# Designing a nanobody against L-rhamnose mutarotase

The target is L-rhamnose mutarotase from Phaeobacter sp. HF9A, or possibly one domain of it. The site is a surface of helices and loops, with charged, polar and hydrophobic side chains.

Target sequence: MIQRVGRVIGIKPEGIARYKELHSKPWPEIIERLKERNIQNFSIFLREPENLLFSYWEYTGSDYEADFARNSEDQQSKEWWNITSSLQSPLDSKAKDDWWSPMEQVFFQE

Starting nanobody (VHH): QVQLQESGGGLVQAGGSLRLSCAASGSISSLGVMGWYRQAPGKQREFVAISARRYTFYAGSVKGRFTISRDNAKNTVYLQMNSLEPEDTAVYYCNVFFDRRDYWGQGTQVTVSA

Modelled complex:
Amino acid sequence: MIQRVGRVIGIKPEGIARYKELHSKPWPEIIERLKERNIQNFSIFLREPENLLFSYWEYTGSDYEADFARNSEDQQSKEWWNITSSLQSPLDSKAKDDWWSPMEQVFFQE
Amino acid sequence: QVQLQESGGGLVQAGGSLRLSCAASGSISSLGVMGWYRQAPGKQREFVAISARRYTFYAGSVKGRFTISRDNAKNTVYLQMNSLEPEDTAVYYCNVFFDRRDYWGQGTQVTVSA
């Protein structure tokens, strides 16, 4: 069964151009890690002027927690994540340990 | 806890060069994202450049004239500013993003005279 994940975060206004440039040519290793973690159809949408990023992906694996275990991050993923995180601004309403905020799926039609 | 110390600002004539330095004290990993911002009188702070291990990015207004570089052994980031113009006059701030936090220096004044 496919799990569909939606998340939201703010983006620093001065970071928008850098964020777009980064994602226009993502590191090949990052793309490879998405596939290894059984992630497909990964999309990020930007809404200006509210300066929000909305991400969506689908998980096709059988053990979500095992595939997303903390020790699955390699050095290159950490480098990428640190750069993209430096451009983001978590929501004021985020849970204590969240960076991106999860969104409830309220509708799906195949 | 991260503390940042900028140096190298000053007065220079148009067309001249300056090199800014920012030393970070405290525990940061080589994964820290280091950069420079500036604020001219009456304007909002604006992005100048950032440096990470596999990523460097410049504001369009400084691209080709400024070069950011980094010495990870010293936790220091540099900004080489060439072909300075009066519009580059500002207080320049060092920034480090590490462990989901932004850290800022106190700033160093750069003044470019015509």

All structures and binding changes here are computed predictions, not experimental observations. Numbering runs sequentially along each chain, without an antibody scheme. Residues belong to the nanobody unless identified as the target's.

## 1. Tyr55Phe and Arg100Leu

Q: If we swap in Tyr55Phe and Arg100Leu, does the binder hold onto the target any differently?

A: Yes, its predicted hold is far weaker. In the starting design, Tyr55 in CDR2 hydrogen-bonds to target Glu21 and rests against target Leu22 and Ile83. Arg100 in CDR3 hydrogen-bonds to the backbone of target Asp97 and lies against target Trp99. Neither new side chain can make those bonds, which may explain why no reliable binding arrangement emerges. The starting design stays.

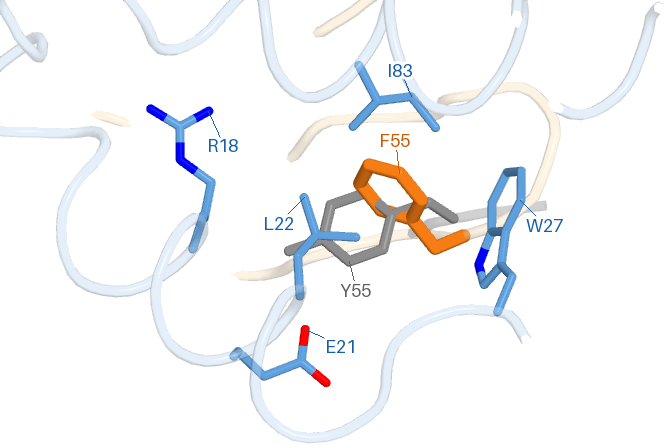
Tyr55Phe overlaid on the earlier pose, with the old side chain gray, the new one orange and target Arg18, Glu21, Leu22, Trp27 and Ile83 blue. Dashes in these pictures mark polar contacts in a single prediction; the text goes by what most predictions agree on, which may be fewer bonds.

## 2. Arg53Lys and Phe57Gly

Q: Could Arg53Lys and Phe57Gly weaken the interaction?

A: Unlikely; they are predicted to strengthen it. In CDR2, Lys53 trades arginine's salt bridge with target Glu79 for a backbone hydrogen bond. Phe57 lies against target Arg18 and Glu21, whereas glycine only grazes that arginine. Meanwhile, Tyr58 gains a backbone hydrogen bond to target Arg18, and framework Tyr37 meets target Glu14. Removing the ring may let the binder settle differently, though neither mutation is tested alone. Both carry forward.

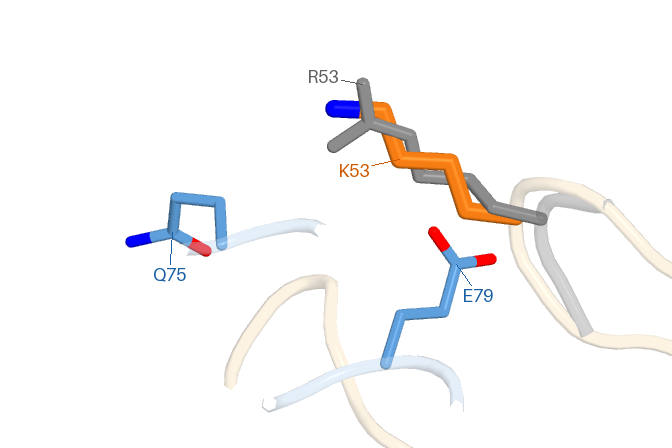
Arg53Lys with target Gln75 and Glu79.

## 3. Ile50Val and Tyr58Leu

Q: Do Ile50Val and Tyr58Leu raise, lower or preserve binding?

A: They lower predicted binding sharply. In the best design so far, these CDR2 residues make modest contacts: Ile50 brushes target Ser86, and Tyr58 has its backbone bond to target Arg18. The mutant cannot be placed with confidence, a loss those contacts do not explain. Neither mutation is kept.

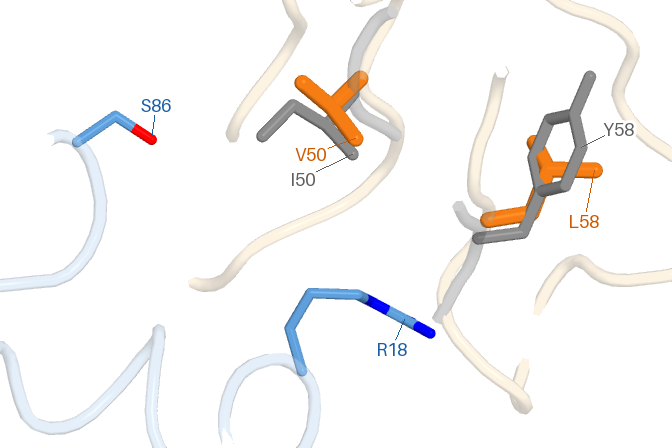
Ile50Val and Tyr58Leu overlaid on the earlier pose, with target Arg18 and Ser86.

## 4. Phe97Ile and Arg100Gln

Q: How do Phe97Ile and Arg100Gln affect recognition of the target?

A: Predicted recognition suffers greatly. In CDR3, Phe97 sits against target Ser85, Ser86 and Trp99, and Arg100 touches the same tryptophan. An aromatic ring and arginine's flat, charged tip both suit a tryptophan neighbour. Losing either could be why no dependable complex emerges, and the pair is dropped.

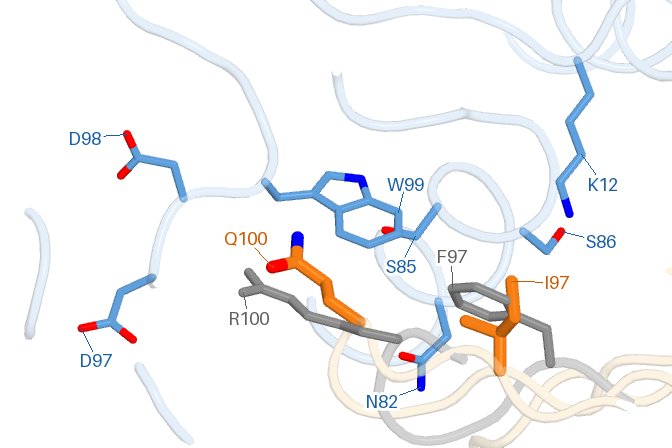
Phe97Ile and Arg100Gln with target residues including Ser85, Ser86, Asp97 and Trp99.

## 5. Val33Gly and Tyr58His

Q: Do Val33Gly and Tyr58His improve binding?

A: No, they make predicted binding worse. Val33 in CDR1 fits against target Asn82, Ile83 and Ser86, while glycine, lacking a side chain, keeps no steady contact. His58 loses the backbone bond to target Arg18. New contacts elsewhere, including Ile50 against that arginine, apparently fail to compensate. Neither mutation carries forward.

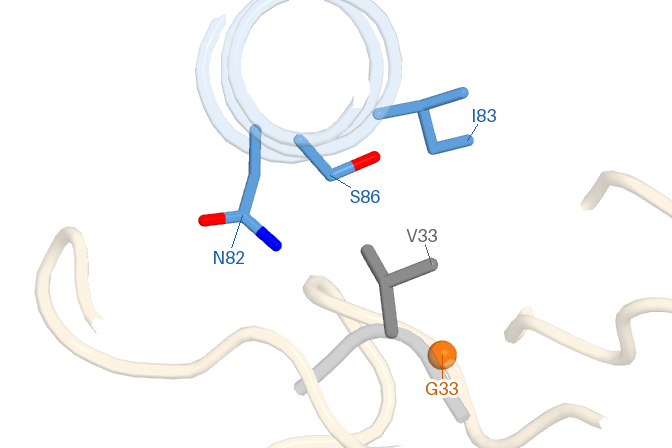
Val33Gly with target Asn82, Ile83 and Ser86.

## 6. Leu31Ala and Asp102Phe

Q: With Leu31Ala and Asp102Phe, is this a worse binder than the best design so far?

A: Yes, it is predicted to bind worse. Ala31 in CDR1 keeps leucine's contacts with target Lys78, Glu79 and Asn82. Phe102 in CDR3 touches target Lys12 and Ser86 but cannot replace aspartate's salt bridge to that lysine. The lost charge pair is a plausible cause, although Val33, Tyr37 and Lys53 also lose contacts. Both mutations are set aside.

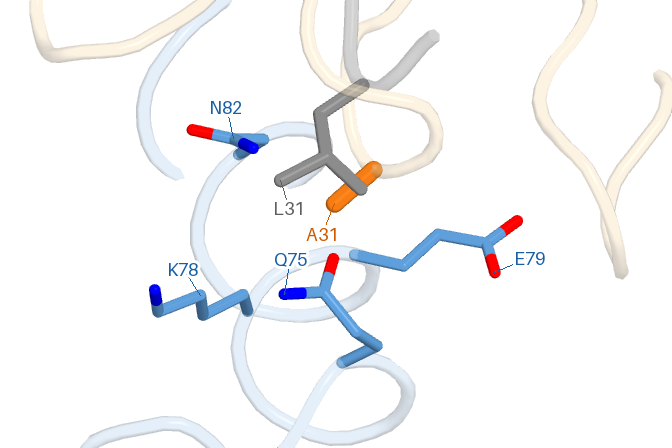
Leu31Ala with target Gln75, Lys78, Glu79 and Asn82.

## 7. Arg54Gly

Q: If we swap in Arg54Gly, does the binder hold on any differently?

A: Yes, it loses much of its predicted hold. Arg54 in CDR2 forms a salt bridge with target Glu29, leans on target Trp27 and Glu79, and makes a backbone hydrogen bond to the latter. With glycine, the binder docks differently, and this position makes a backbone bond to target Arg7. Lost side-chain contacts or a floppier loop could be responsible. Gly54 is not kept.

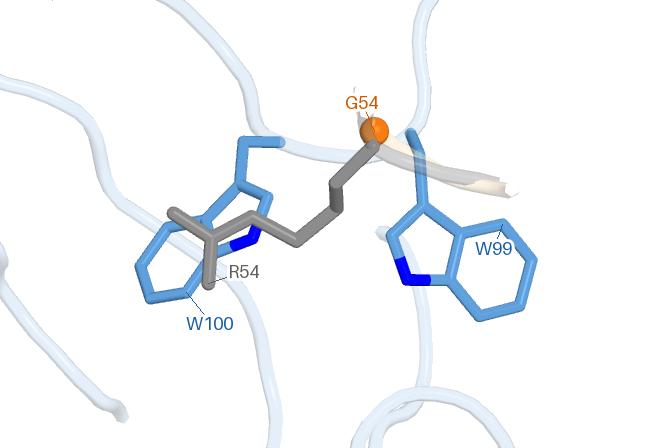
Arg54Gly with the old binder overlaid on the new pose, beside target Trp99 and Trp100.

## 8. Leu31Ile

Q: Could Leu31Ile weaken the interaction?

A: Unlikely; predicted binding stays similar. Leu31 contacts target Lys78, Glu79 and Asn82, whereas isoleucine, which branches nearer the backbone, has no consistent partner. Ala52 takes over from Lys53 in resting against target Glu79. This suggests that leucine's contacts are dispensable or can be made up elsewhere. The best design so far keeps Leu31.

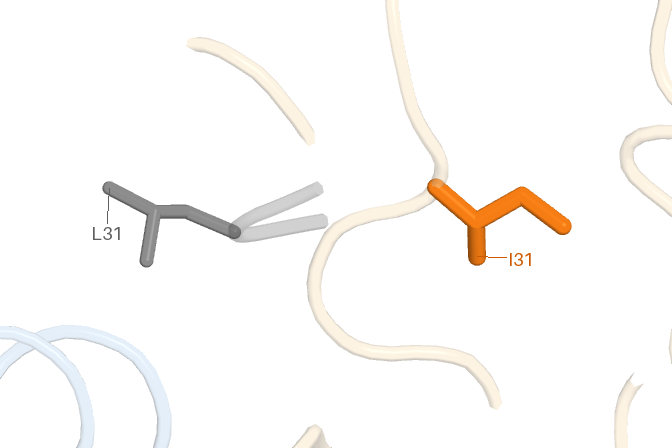
Leu31Ile with the old binder overlaid on the new pose and no target residue near enough to draw.

## 9. Lys53Ser and Arg54Thr

Q: Do Lys53Ser and Arg54Thr raise, lower or preserve binding?

A: They roughly preserve predicted binding. Ser53 only skims target Glu79, losing lysine's backbone bond. Thr54 gives up the salt bridge to target Glu29 but adds a hydrogen bond to target Glu79. Tyr55 gains contact with target Trp27 and a backbone bond to target Glu79. Gains and losses seem to cancel, and the pair is not adopted.

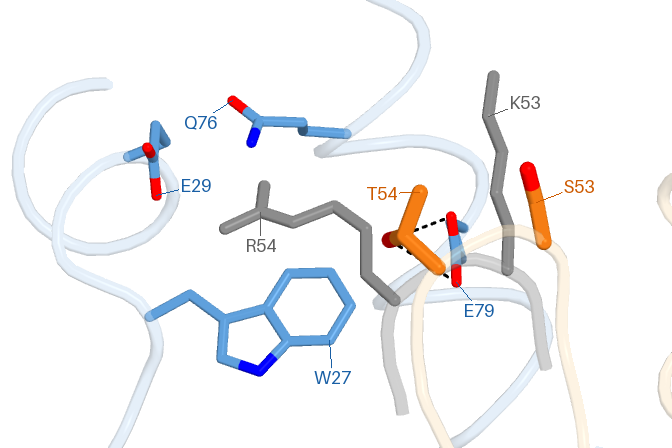
Lys53Ser and Arg54Thr with target Trp27, Glu29, Gln76 and Glu79.

## 10. Tyr55Glu and Phe97Leu

Q: What do Tyr55Glu and Phe97Leu do to recognition of the target?

A: Predicted recognition suffers badly. Tyr55 lies against target Arg18, Leu22 and Ile83, a partly hydrophobic patch likely to suit a ring better than a carboxylate. Leu97 remains hydrophobic but lacks the flat ring that meets target Ser85, Ser86 and Trp99. No convincing placement emerges, and either mutation could be responsible. Both are dropped.

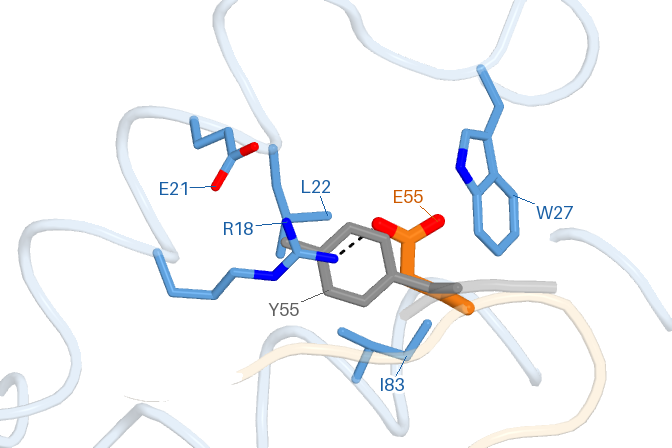
Tyr55Glu with target Arg18, Glu21, Leu22, Trp27 and Ile83.

## 11. Tyr55Ala and Tyr58Phe

Q: Do Tyr55Ala and Tyr58Phe improve binding?

A: No, predicted binding is far worse. Alanine is probably too short to span target Arg18, Leu22 and Ile83 as Tyr55 does. Phe58 removes only a hydroxyl from a residue that makes a backbone bond to target Arg18. Ala55 is therefore the likelier cause, but the mutations come together and the new arrangement is uncertain. Neither is kept.

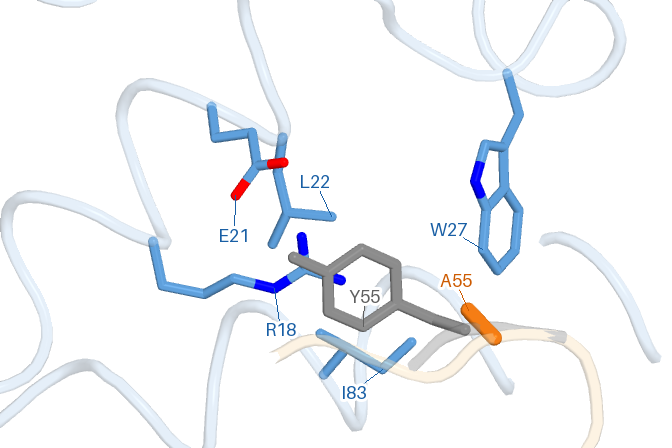
Tyr55Ala with target Arg18, Glu21, Leu22, Trp27 and Ile83.

## 12. Arg54Thr

Q: With Arg54Thr alone, is this a worse binder than the best design so far?

A: No, it is predicted to bind better. Threonine loses arginine's contacts with target Trp27 and Glu29, keeps those with target Glu79, and adds a hydrogen bond to that glutamate, a natural partner for a hydroxyl. Tyr55 now reaches target Trp27, and Ala52 replaces Lys53 in nestling against target Glu79. Design 9 differs only by Ser53, which suggests that serine cancels the benefit there. Thr54 carries forward.

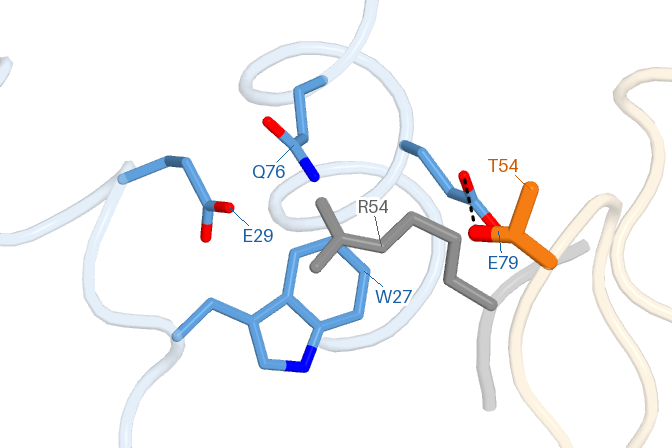
Arg54Thr with target Trp27, Glu29, Gln76 and Glu79.

## 13. Thr54Asp

Q: If we swap in Thr54Asp, does the binder's hold change?

A: Yes, the modelled hold is far weaker. Threonine's hydrogen bonds to target Glu79 disappear, and the binder shifts so that Asp54 meets target Trp99. Val33, Ala52 and Tyr58 also lose contacts. Repulsion between the new aspartate and target Glu79 is a reasonable explanation. Thr54 stays.

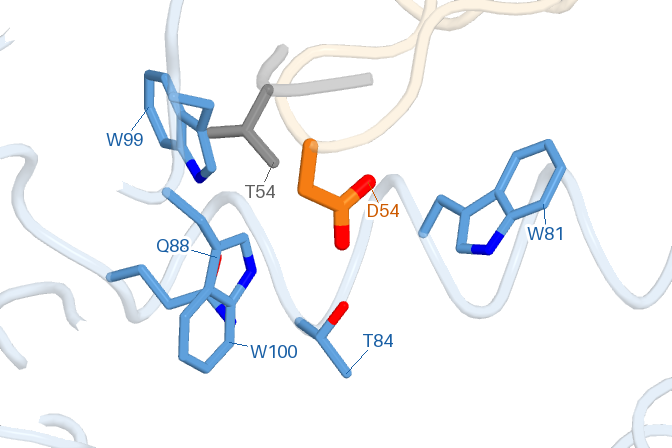
Thr54Asp with the old binder overlaid on the new pose, beside target Trp81, Thr84, Gln88, Trp99 and Trp100.

## 14. Leu31Gly and Phe97Tyr

Q: Could Leu31Gly and Phe97Tyr weaken the interaction?

A: Yes, they are expected to weaken it. Leu31 now only brushes target Gln75 and Asn82, and glycine makes a backbone bond to that asparagine. Tyr97 keeps the ring's contacts and adds a hydrogen bond to target Ser85. However, Val33 loses target Ile83 and Ala52 loses target Glu79, so poorer packing may outweigh the added bonds. Neither mutation is retained.

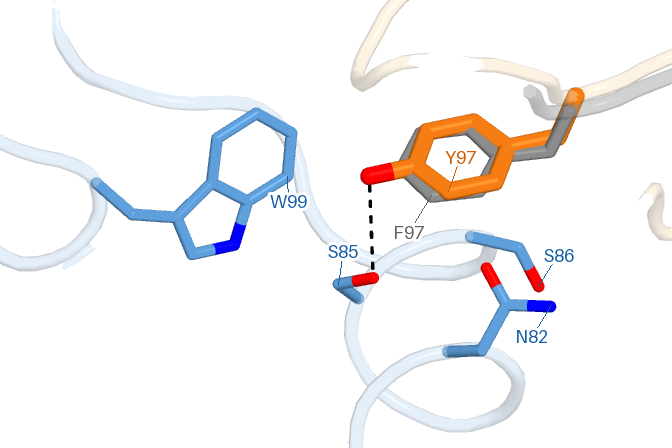
Phe97Tyr with target Asn82, Ser85, Ser86 and Trp99.

## 15. Ile50Pro and Asp102Ser

Q: Do Ile50Pro and Asp102Ser raise, lower or preserve binding?

A: They lower computed binding steeply. Ile50 makes only glancing contact with target Ile83 and Ser86, but proline could distort the CDR2 backbone. Uncharged Ser102 cannot keep the salt bridge to target Lys12. No trustworthy structure of the complex emerges to separate these explanations, and both mutations are dropped.

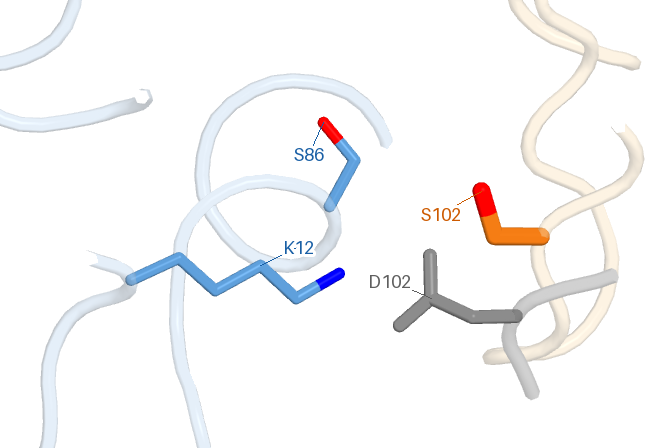
Asp102Ser with target Lys12 and Ser86.

## 16. Tyr55Leu and Phe97Tyr

Q: How well does the binder recognise the target after Tyr55Leu and Phe97Tyr?

A: Predicted recognition suffers severely. Tyr55 hydrogen-bonds to target Arg18 and touches target Leu22, Trp27 and Ile83; leucine offers neither its hydroxyl nor its ring. Tyr97 still meets target Ser85, Ser86 and Trp99 in design 14, whereas here the binder finds no clear position. That points to Leu55 without proving it. The pair is set aside.

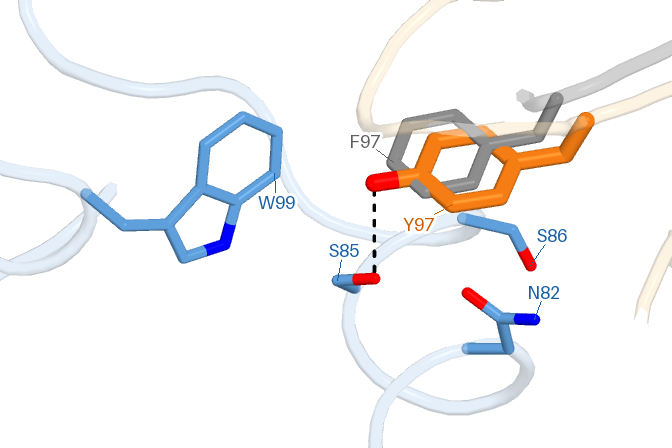
Phe97Tyr beside target Asn82, Ser85, Ser86 and Trp99.

## 17. Tyr58Asp and Asp102Glu

Q: Do Tyr58Asp and Asp102Glu improve binding?

A: Yes, predicted binding improves. Asp58 keeps the backbone bond to target Arg18, and Glu102 keeps the salt bridge to target Lys12. Leu31 regains contact with target Lys78 and Glu79, while Phe98 meets target Asn82. A negative charge near the arginine may help, as may glutamate's longer reach, but their effects cannot be separated. Both carry forward.

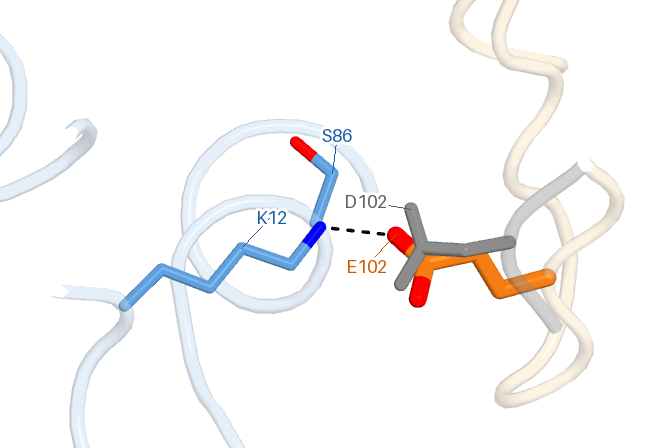
Asp102Glu with target Lys12 and Ser86.

## 18. Phe97Asp

Q: With Phe97Asp, is this a worse binder than the best design so far?

A: Yes, it is predicted to bind far worse. Phe97 covers target Asn82, Ser85, Ser86 and Trp99, and with aspartate the binder cannot be reliably placed. A small, charged group probably fills this space poorly and is costly to remove from water. This single mutation ties the loss to position 97, and phenylalanine stays.

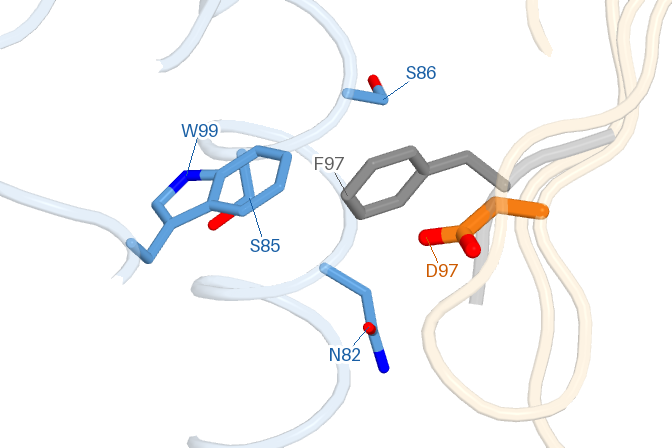
Phe97Asp overlaid on the earlier pose, with target Asn82, Ser85, Ser86 and Trp99.

## The resulting nanobody

Design 17 is the best overall, carrying Arg53Lys, Arg54Thr, Phe57Gly, Tyr58Asp and Asp102Glu. It is predicted to bind far better than the starting design, with a confidently modelled interface.

Final sequence: QVQLQESGGGLVQAGGSLRLSCAASGSISSLGVMGWYRQAPGKQREFVAISAKTYTGDAGSVKGRFTISRDNAKNTVYLQMNSLEPEDTAVYYCNVFFDRREYWGQGTQVTVSA

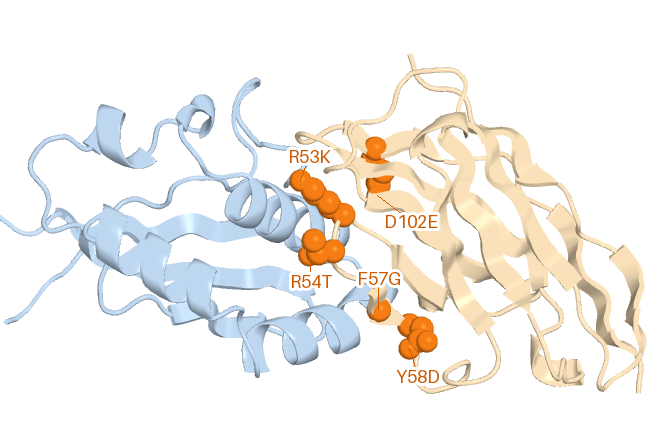
The final complex, with the target pale blue, the binder pale orange and side chains that differ from the start as orange spheres.

## What this target wants

The predictions favor aromatic rings at two positions: Phe97 against target Asn82, Ser85, Ser86 and Trp99, and Tyr55 against target Leu22, Trp27 and Ile83, with a hydrogen bond to target Arg18. Every design replacing either fares worse, although Tyr55 is never changed alone. Val33 adds compact hydrophobic contact around target Ile83.

Around target Glu79, they favor a small, neutral hydrogen-bond donor, Thr54, with lysine preferred to serine at 53. Acidic residues suit the target's basic ones, with Glu102 at target Lys12 and Asp58 near target Arg18. That benefit is seen only as a pair, as is the benefit of Gly57 with Lys53. In the framework, Tyr37, Phe47 and a salt bridge from Arg45 engage target Glu14.

The predictions argue most directly against aspartate at 97 and glycine or aspartate at 54. Paired mutations also caution against losing the ring at 55, the side chain at 33 or the negative charge at 102, and against replacing Ile50 merely because its contacts look slight.